A Minibinder on the Tryptophan Face of L-Rhamnose Mutarotase

The most distinctive residue of this site was a tryptophan on a target helix, with an arginine before it and two histidines close by. The target was L-rhamnose mutarotase from an Acidobacteriota bacterium, and the binder was a 63-residue minibinder of three helices and a short tail. Structures and binding changes alike were computed with a structure prediction model, not measured in the lab.

Target sequence: MRQAFILTIRPGMEERYRETHRAVWPELIVEASRAGIRNHSSFVNGRTVFVYVEADNIDEANEKLMQVPIKLRWNKFMEDILEPGSTPLEEVFHMD

Starting binder sequence: MTSEEKVLKVQEEIFKLLNIEDFDTEEQAKKVYKKMKRIMKKNGMSREEERQVLLFFLFILVN

This is the structural model for those sequences.
């Protein structure tokens, strides 16, 4: 299962977003893998972020992660960096 | 209120929840998640709207 979204970085937070993502908390990465996230990439241009996620079941993985302390700390931490809202993207092609 | 406005409002309510709650333990984090679900139910969200809210919080996971 694959999903992609557009997020928007708050004005002035572009470098902050990059800095935090060069050093994502290792325990958070472990918890994401335990929840079933197999691949996750963020791509940035200006204030626009393209996020890509793979999991067998993204909704189940998310439900597990939203009940984990380190994930909630990350979500709280990101409030000042990202604007609320997201734009889901349609997958129109895939090749392994 | 449009579906988009409702989703944004609930996202903001969830951020406020995260700013006032303790979630240092798994038990506390599970209670906070239940409160998030209650916020979504109180605002009359459809399954699709709830999914959009929850996926936003997944995607700010980022990497």
């Amino acid at each position: 299962m694959r999903q992609a979204f557009i997020l928007t970085i708050r004005p002035g937070m572009e470098e902050r977003y990059r800095e935090t993502h060069r050093a994502v908390w290792p325990e958070l990465i472990v918890e994401a893998s335990r929840a079933g996230i197999r691949n996750h990439s963020s791509f940035v241009n200006g204030r626009t972020v393209f996020v890509y996620v793979e999991a067998d079941n993204i909704d189940e993985a998310n439900e597990k992660l939203m009940q984990v302390p380190i994930k909630l700390r990350w979500n709280k931490f990101m409030e000042d960096i990202l604007e609320p809202g997201s734009t889901p993207l349609e997958e129109v092609f895939h090749m392994d | 209120m449009t579906s988009e406005e409702k989703v944004l409002k609930v996202q903001e309510e969830i951020f406020k929840l995260l700013n006032i709650e303790d979630f240092d333990t798994e038990e506390q984090a599970k209670k906070v998640y239940k409160k998030m679900k209650r916020i979504m139910k109180k605002n009359g969200m459809s399954r699709e709207e709830e999914r959009q809210v929850l996926l936003f919080f997944l995607f700010i996971l980022v990497n």

The tryptophan was Trp74 of the target, which received a backbone hydrogen bond from binder Ile60. The binder's tail, residues 58 to 63, ran past it toward target His21 and His40. Binder helix 2 lay along target Glu63, Met66 and Gln67, while helix 3 met Asp59 and the loop around Pro84. This starting design was the first reference; each mutant was compared with the reference of its moment.

Mutant 1. The edits were alanine 29 to arginine, in helix 2, and isoleucine 60 to arginine, in the tail. Ala29 had lain against target Gln67, Val68 and Pro69; Ile60 had touched Asn75, Met78 and Leu82 besides its bond to Trp74. The pair was predicted to destabilize the complex severely, and the reference was kept. Neither arginine was placed reliably, so no new contacts could be read. A long, charged side chain in place of small Ala29 may have been too bulky there.

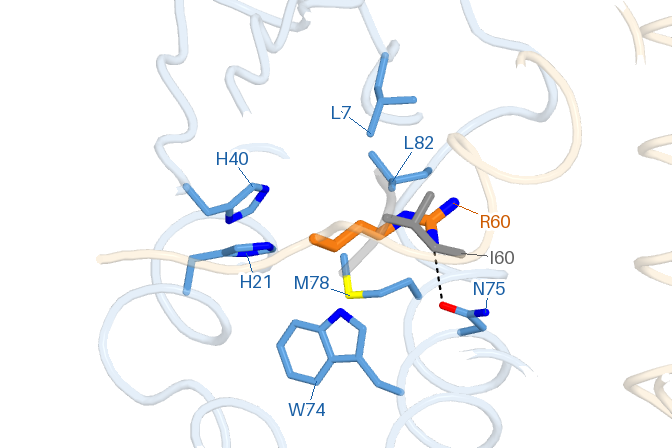
Isoleucine 60 to arginine, with the old side chain in gray, the new one in orange and target residues including Trp74, Asn75, Met78 and Leu82 in blue. Here and below, any dashes link polar atoms that lie close in one sampled model; some don't hold up in repeat predictions, and the text doesn't count them.

Mutant 2. Glutamine 11 to valine, in helix 1, was joined by valine 62 to threonine, in the tail. The Gln11 side chain had hydrogen-bonded to the backbone of target Gly85; Val62 had touched His21 and made a backbone hydrogen bond to His40. Computed binding was essentially unchanged, so the reference stayed. Val11 now rested on target Pro84, and Thr62 met His21 and Val24. These new contacts may have offset the two lost hydrogen bonds.

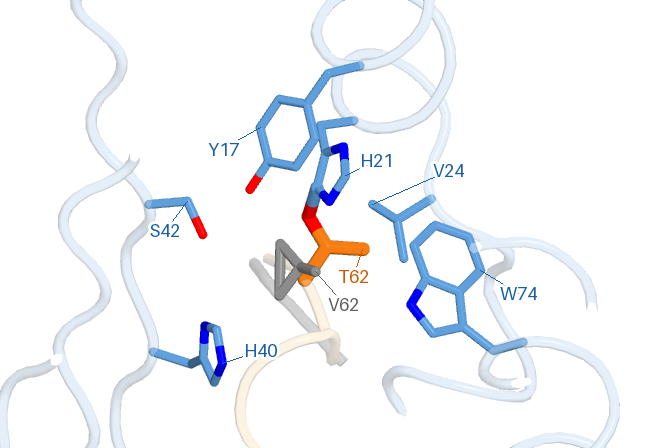
Valine 62 to threonine, near target His21, Val24 and His40.

Mutant 3. In helix 3, leucine 55 became tyrosine and phenylalanine 57 became asparagine. Leu55 had touched target Phe5; Phe57 had covered Met66 and Asn75 and made a backbone hydrogen bond to Lys71. The mutant was predicted to bind about as well as the reference, which was retained. Tyr55 reached Gln3, Phe5, Ile58 and Asn62 and hydrogen-bonded to Asp59. Asn57 kept the Lys71 bond, added a side-chain hydrogen bond to the backbone of Asn75, and touched Met78. The added polar contacts may have balanced the loss of Phe57 from Met66.

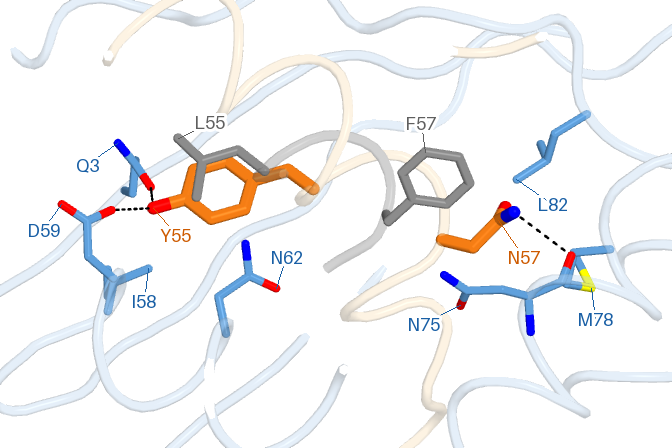
Leucine 55 to tyrosine and phenylalanine 57 to asparagine, with target Asp59, Asn62, Asn75 and Met78.

Mutant 4. Valine 32 to lysine, in helix 2, accompanied phenylalanine 56 to histidine, in helix 3. Val32 had pressed on target Leu72, and Phe56 on Leu7, Pro84 and Gly85. Computed binding went down sharply; the edits were dropped. Neither new side chain had a trustworthy position. A plausible factor was lysine's charge, poorly matched to nonpolar Leu72, though the two edits could not be separated.

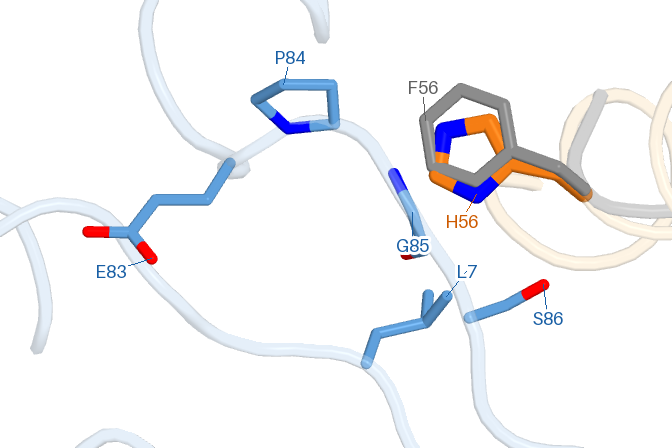
Phenylalanine 56 to histidine, beside target Leu7, Pro84 and Gly85.

Mutant 5. Tyrosine 33 to valine, in helix 2, was combined with leucine 55 to alanine, in helix 3. Tyr33 had spanned target Glu63, Met66 and Gln67, and Leu55 had touched Phe5. The mutant was predicted to bind far worse, and the reference did not change. Val33 still met Met66 and Gln67 but no longer Glu63; Ala55 still met Phe5. Valine's smaller, nonaromatic side chain may have covered too little of the target helix.

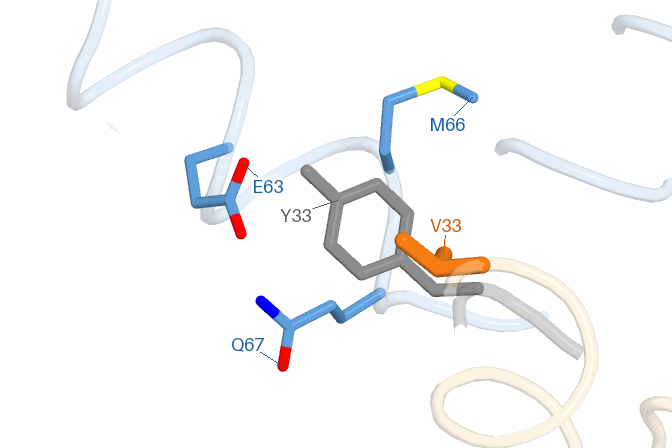
Tyrosine 33 to valine, facing target Glu63, Met66 and Gln67.

Mutant 6. Two neighboring tail edits were made: leucine 61 to glycine and valine 62 to isoleucine. Leu61 had touched target Leu28, His40 and Lys71; Val62 had touched His21 and bonded through its backbone to His40. The pair was predicted to stabilize the complex, and this mutant became the reference. Gly61 made only light contact with the target, while Ile62 settled against Ala32, Ile37 and His40, and binder Asn63 took up contact with His21. Isoleucine's extra nonpolar bulk may have helped, but the share of each edit was unknown.

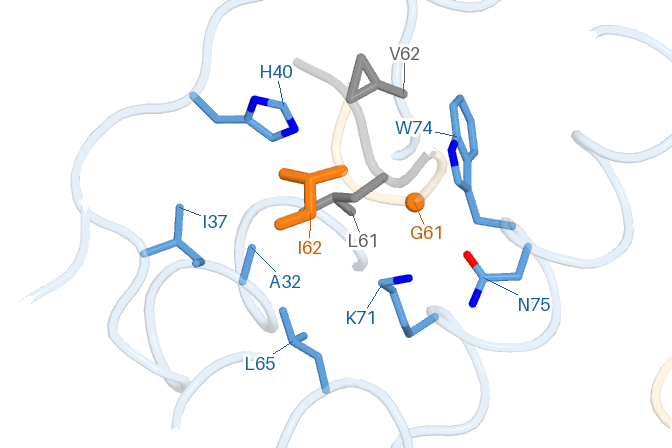
Valine 62 to isoleucine and leucine 61 to glycine, near target Ala32, Ile37, His40 and Trp74.

Mutant 7. Leucine 8 to phenylalanine, in helix 1, was paired with leucine 58 to proline, at the start of the tail. Leu8 had rested on target Pro84 and Leu58 on Asn62. Computed binding went down, and the reference was left alone. Phe8 touched Pro84 and Gly85; Pro58 touched Asn62 and Met66 and gained a backbone hydrogen bond to Lys71. The edited positions thus lost nothing visible. Elsewhere, binder Leu18 gave up Asn75 and Lys76, and Phe23 gave up Lys76, which may have contributed.

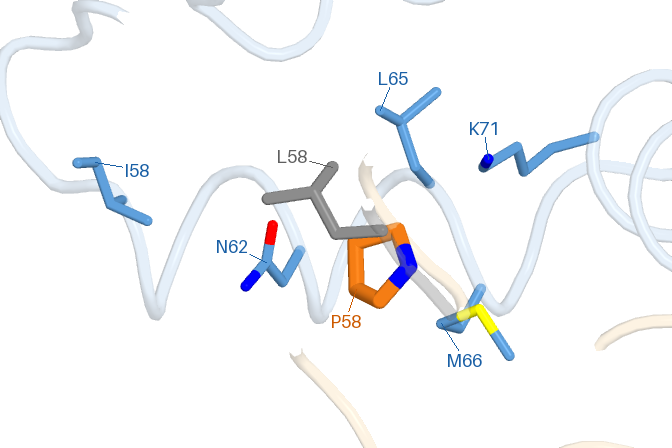
Leucine 58 to proline, with target Asn62, Met66 and Lys71.

Mutant 8. Alanine 29 to proline and leucine 58 to glutamate were tried together. In the reference, Ala29 lay against target Gln67, Val68 and Pro69, and Leu58 against Asn62. The complex was predicted to be strongly destabilized, so both edits were discarded. No dependable placement emerged for either residue. Glutamate may have been unwelcome because it brought a negative charge toward a target helix that already carried Asp59 and Glu63.

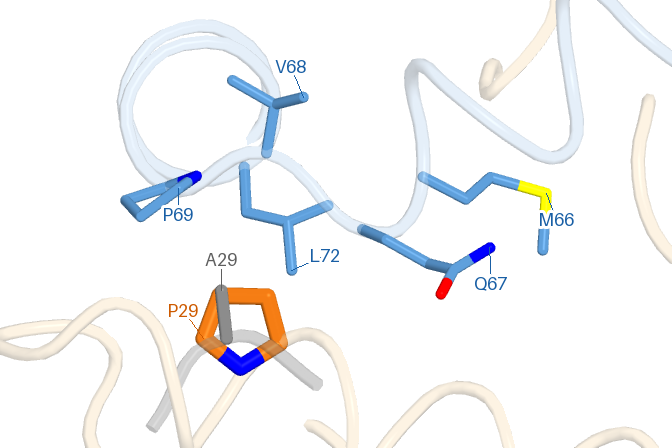
Alanine 29 to proline, against target Gln67, Val68 and Pro69.

Mutant 9. Three edits came together: alanine 29 to leucine, tyrosine 33 to phenylalanine and, in the tail, phenylalanine 59 to methionine. Ala29 and Tyr33 held their established places along target residues 63 to 69, while Phe59 touched Gln3, Phe5 and Val53. Computed binding fell heavily, and the reference stood. The new side chains could not be located with confidence. Leucine's greater size at position 29 was one possible cause, but nothing isolated it from the other two edits.

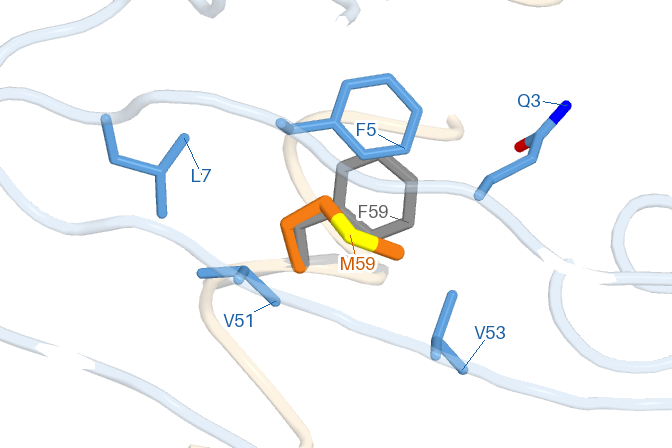
Phenylalanine 59 to methionine, near target Gln3, Phe5 and Val53.

Mutant 10. Lysine 37 to arginine, in helix 2, and glutamine 52 to valine, in helix 3, were introduced. Lys37 had no lasting target contact, and Gln52 only grazed Ser86 and Pro88. The mutant was predicted to bind no differently, and the reference was retained. Arg37 also found no stable partner; Val52 lightly met Phe5 and Ser86. Both positions probably contributed little in this pose.

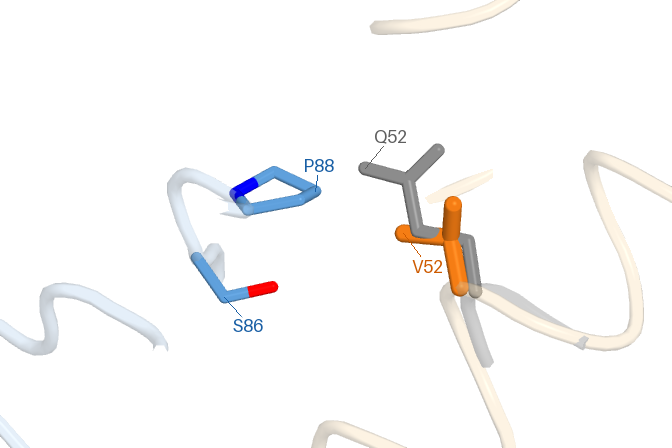
Glutamine 52 to valine, beside target Ser86 and Pro88.

Mutant 11. Leucine 58 to isoleucine was combined with asparagine 63 to methionine, at the binder's last residue. Leu58 had touched target Asn62; Asn63 had touched His21 and His40 and bonded to both through its backbone. The mutant was predicted to bind worse, and it was set aside. Ile58 met Ala61, Asn62 and Leu65, while Met63 kept both backbone bonds and touched Val24, Ile29 and His40. Binder Leu54 lost its backbone bond to Asn62, and Phe59 lost Gln3. These modest losses did not clearly explain the decline.

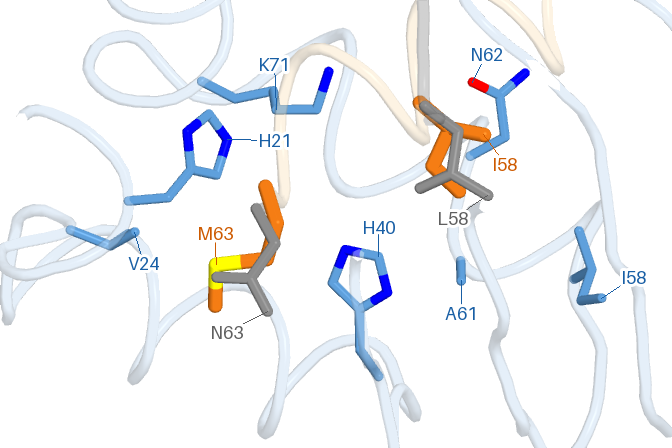
Asparagine 63 to methionine and leucine 58 to isoleucine, with target His21, Val24, His40 and Asn62.

Mutant 12. Glutamate 26 to tryptophan, in helix 2, joined glutamine 52 to lysine and phenylalanine 56 to glutamine, both in helix 3. Glu26 had brushed target Gln67 and Pro69, Gln52 had brushed Ser86 and Pro88, and Phe56 had covered Leu7, Pro84 and Gly85. Computed binding went down, leaving the reference in place. Trp26 touched Glu31, Val68 and Pro69; Lys52 made a backbone bond to Ser86 and touched Pro88. Gln56 hydrogen-bonded to the backbones of Glu83 and Gly85 but lost Leu7. Exchanging an aromatic surface for a polar one may have cost more than those bonds returned.

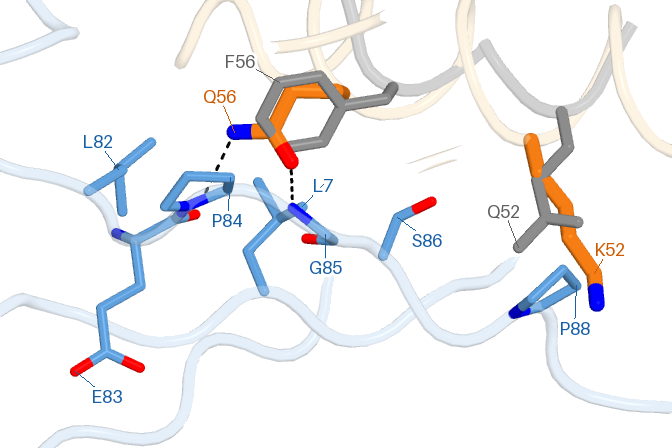
Phenylalanine 56 to glutamine and glutamine 52 to lysine, around target Leu7, Pro84, Gly85 and Ser86.

Mutant 13. Tyrosine 33 to leucine was paired with arginine 51 to methionine, in helix 3. Tyr33 had covered target Glu63, Met66 and Gln67; Arg51 had formed a salt bridge with Asp59. The pair was predicted to destabilize the complex greatly, and the reference was kept. Leu33 missed Glu63, and Met51 made only light contact with Ile58 and Asp59. Uncharged methionine could not replace the salt bridge, a likely part of the loss, even though binder Lys37 gained one with Glu63.

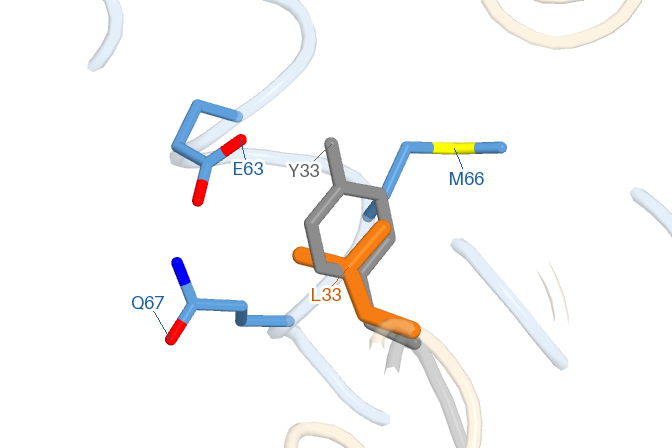
Tyrosine 33 to leucine, facing target Glu63, Met66 and Gln67.

Mutant 14. The edits were phenylalanine 15 to lysine, in helix 1, leucine 55 to arginine, in helix 3, and leucine 58 to glycine, in the tail. Phe15 had touched target Glu79, Leu55 had only light contacts, and Leu58 had touched Asn62. Computed binding went up, and the mutant became the new reference. The whole pose shifted. Lys15 had no steady contact, Arg55 lay on Phe5 and Pro88, and Gly58 made backbone hydrogen bonds to Lys71 and Asn75. Tyr33 now hydrogen-bonded to Glu63, Lys37 formed a salt bridge with it, and Asn19 hydrogen-bonded to Lys76. Glycine's small size may have let the backbone approach, but the three edits were not separated.

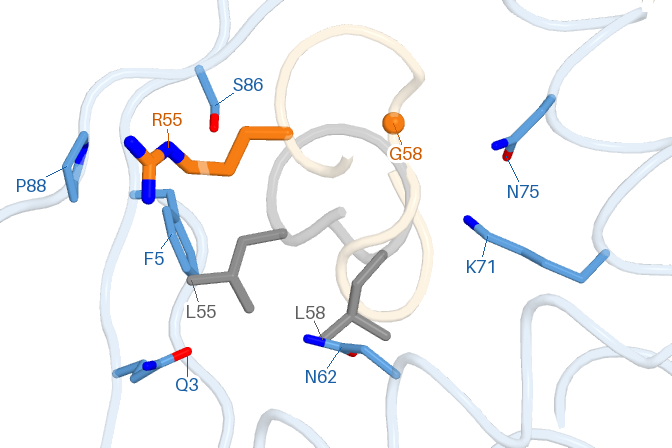
Leucine 55 to arginine and leucine 58 to glycine, with target Phe5, Lys71, Asn75 and Pro88.

Mutant 15. Threonine 25 to leucine, in the loop before helix 2, came with arginine 47 to lysine, in helix 3. Thr25 had grazed target Pro69, and Arg47 had formed salt bridges with Asp59 and Glu63. The mutant was predicted to bind much worse; the reference remained. Leu25 occupied Leu72 and Arg73, where binder Phe23 lost its contacts, and Lys47 only skimmed the two acids. Leucine may have crowded out the aromatic ring.

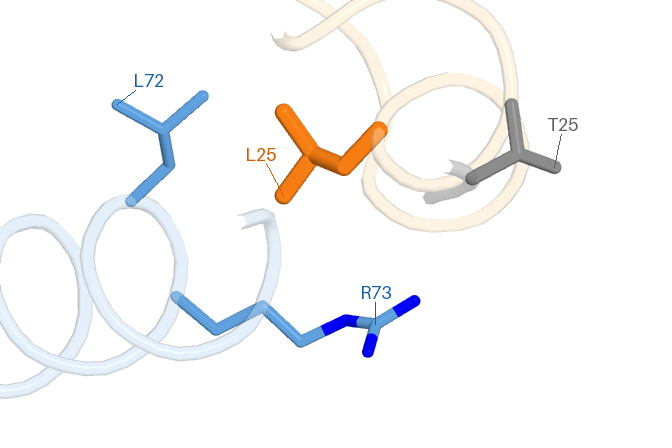
Threonine 25 to leucine, with the old binder laid onto the new pose, near target Leu72 and Arg73.

Mutant 16. Asparagine 19 to serine, in helix 1, glutamate 26 to glutamine and leucine 54 to alanine, in helix 3, were combined. Asn19 had hydrogen-bonded to target Lys76, Glu26 had grazed Gln67 and Pro69, and Leu54 had touched Met66. The prediction showed no meaningful change, so none was adopted. Ser19 and Ala54 lost their contacts, while the Gln26 side chain hydrogen-bonded to the backbone of Gln67. That gain may have compensated for the losses.

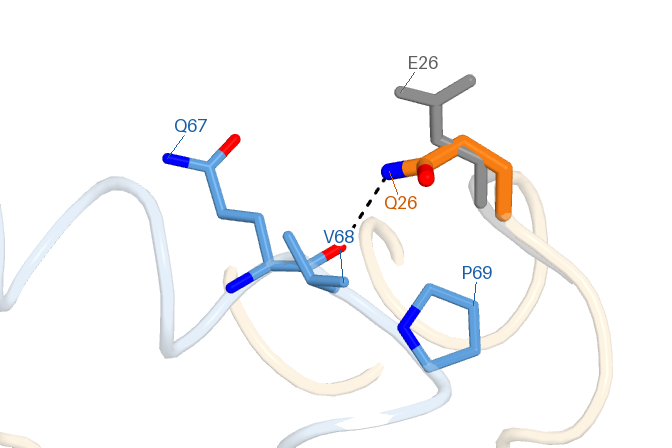
Glutamate 26 to glutamine, near target Gln67, Val68 and Pro69.

Mutant 17. Threonine 25 to proline, lysine 30 to serine and tyrosine 33 to valine were made together. Thr25 and Lys30 had only light contacts, with target Pro69 and Gln67; Tyr33 touched Glu63, Met66 and Gln67 and hydrogen-bonded to Glu63. Computed binding dropped steeply, and the reference was unchanged. Pro25 met Pro69 and Arg73, Ser30 met nothing steadily, and Val33 lost Glu63. Valine has no hydroxyl to restore that hydrogen bond, a probable contributor.

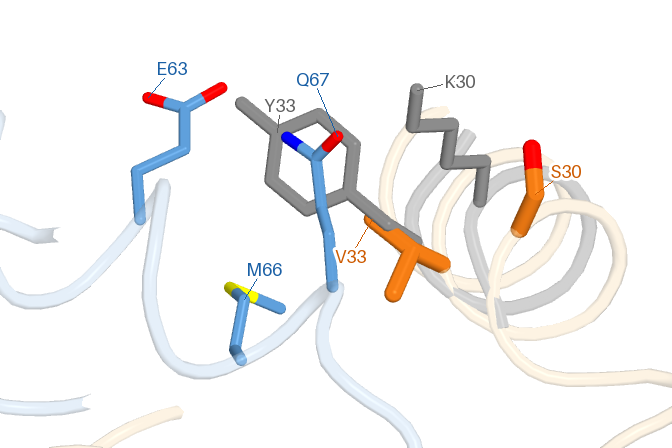
Tyrosine 33 to valine and lysine 30 to serine, along target Glu63, Met66 and Gln67.

Mutant 18. Phenylalanine 23 to tyrosine, in the loop before helix 2, was joined by isoleucine 60 to aspartate, in the tail. Phe23 had covered target Leu72 and Arg73; Ile60, in the shifted pose, had touched Phe5. The mutant was predicted to bind better and replaced the reference. Tyr23 kept the same two partners, while Asp60 kept Phe5 and added a hydrogen bond to Ser86. Aspartate's polar group offered a likely reason, though tyrosine's share was unresolved.

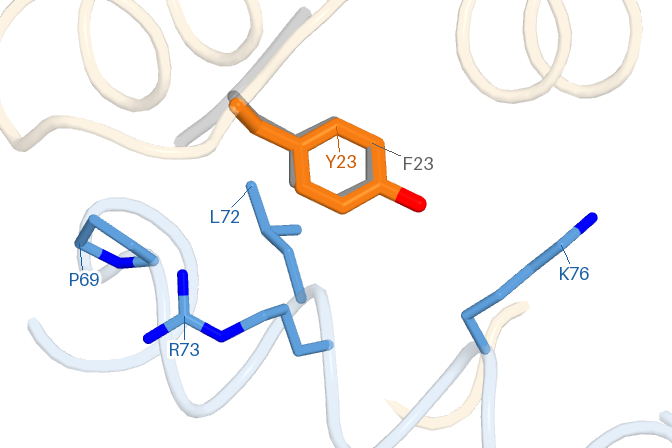
Phenylalanine 23 to tyrosine, over target Leu72 and Arg73.

That last mutant was the overall best, predicted to bind far better than the starting design, with a confidently modelled interface. It carried seven substitutions: Lys15, Tyr23, Arg55, Gly58, Asp60, Gly61 and Ile62.

Final binder sequence: MTSEEKVLKVQEEIKKLLNIEDYDTEEQAKKVYKKMKRIMKKNGMSREEERQVLRFFGFDGIN

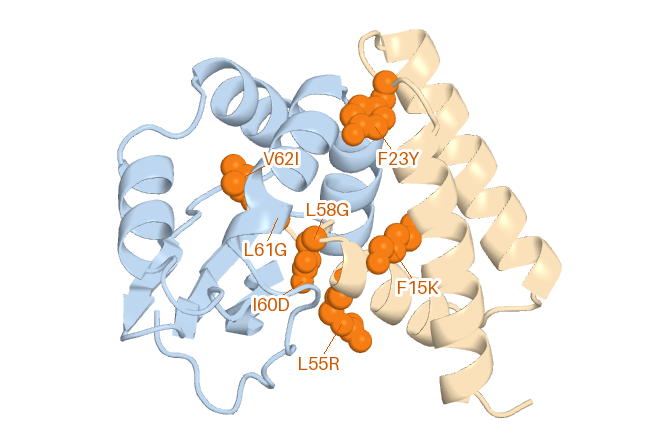
The whole final complex, with the target in pale blue, the binder in pale orange and the side chains that differ from the start as orange spheres.

What this target wanted from a binder, as the predictions had it, began with helix 2. They favored tyrosine at 33, against Glu63, Met66 and Gln67; every mutant that replaced it fell sharply, always alongside other edits. They favored small alanine at 29, beside Pro69, since arginine, proline and leucine all accompanied large losses. Around the acids Asp59 and Glu63, they favored positive charge: Arg51 and Lys37 in the final salt bridges, with arginine rather than lysine at 47, tentatively.

On helix 3, phenylalanine at 56 suited the Pro84 loop better than histidine or glutamine appeared to, and arginine at 55 suited Pro88. An aromatic residue at 23 covered Leu72 and Arg73, best left uncrowded by position 25.

In the tail, the predictions favored glycine at 58 and 61, where the final backbone bonded to Lys71, Asn75 and Asn62; isoleucine at 62, against Leu28, Ala32, His40 and Trp74; and asparagine at 63, bonded to His21 and Trp74. At 60, aspartate suited Ser86 in the shifted pose, whereas arginine had accompanied a large loss in the original one. The edits to avoid were bulk at 29, loss of the tyrosine at 33, and proline, glutamate or isoleucine at 58. Because every mutant combined edits, these remained preferences of the predictions, not proven effects of single residues.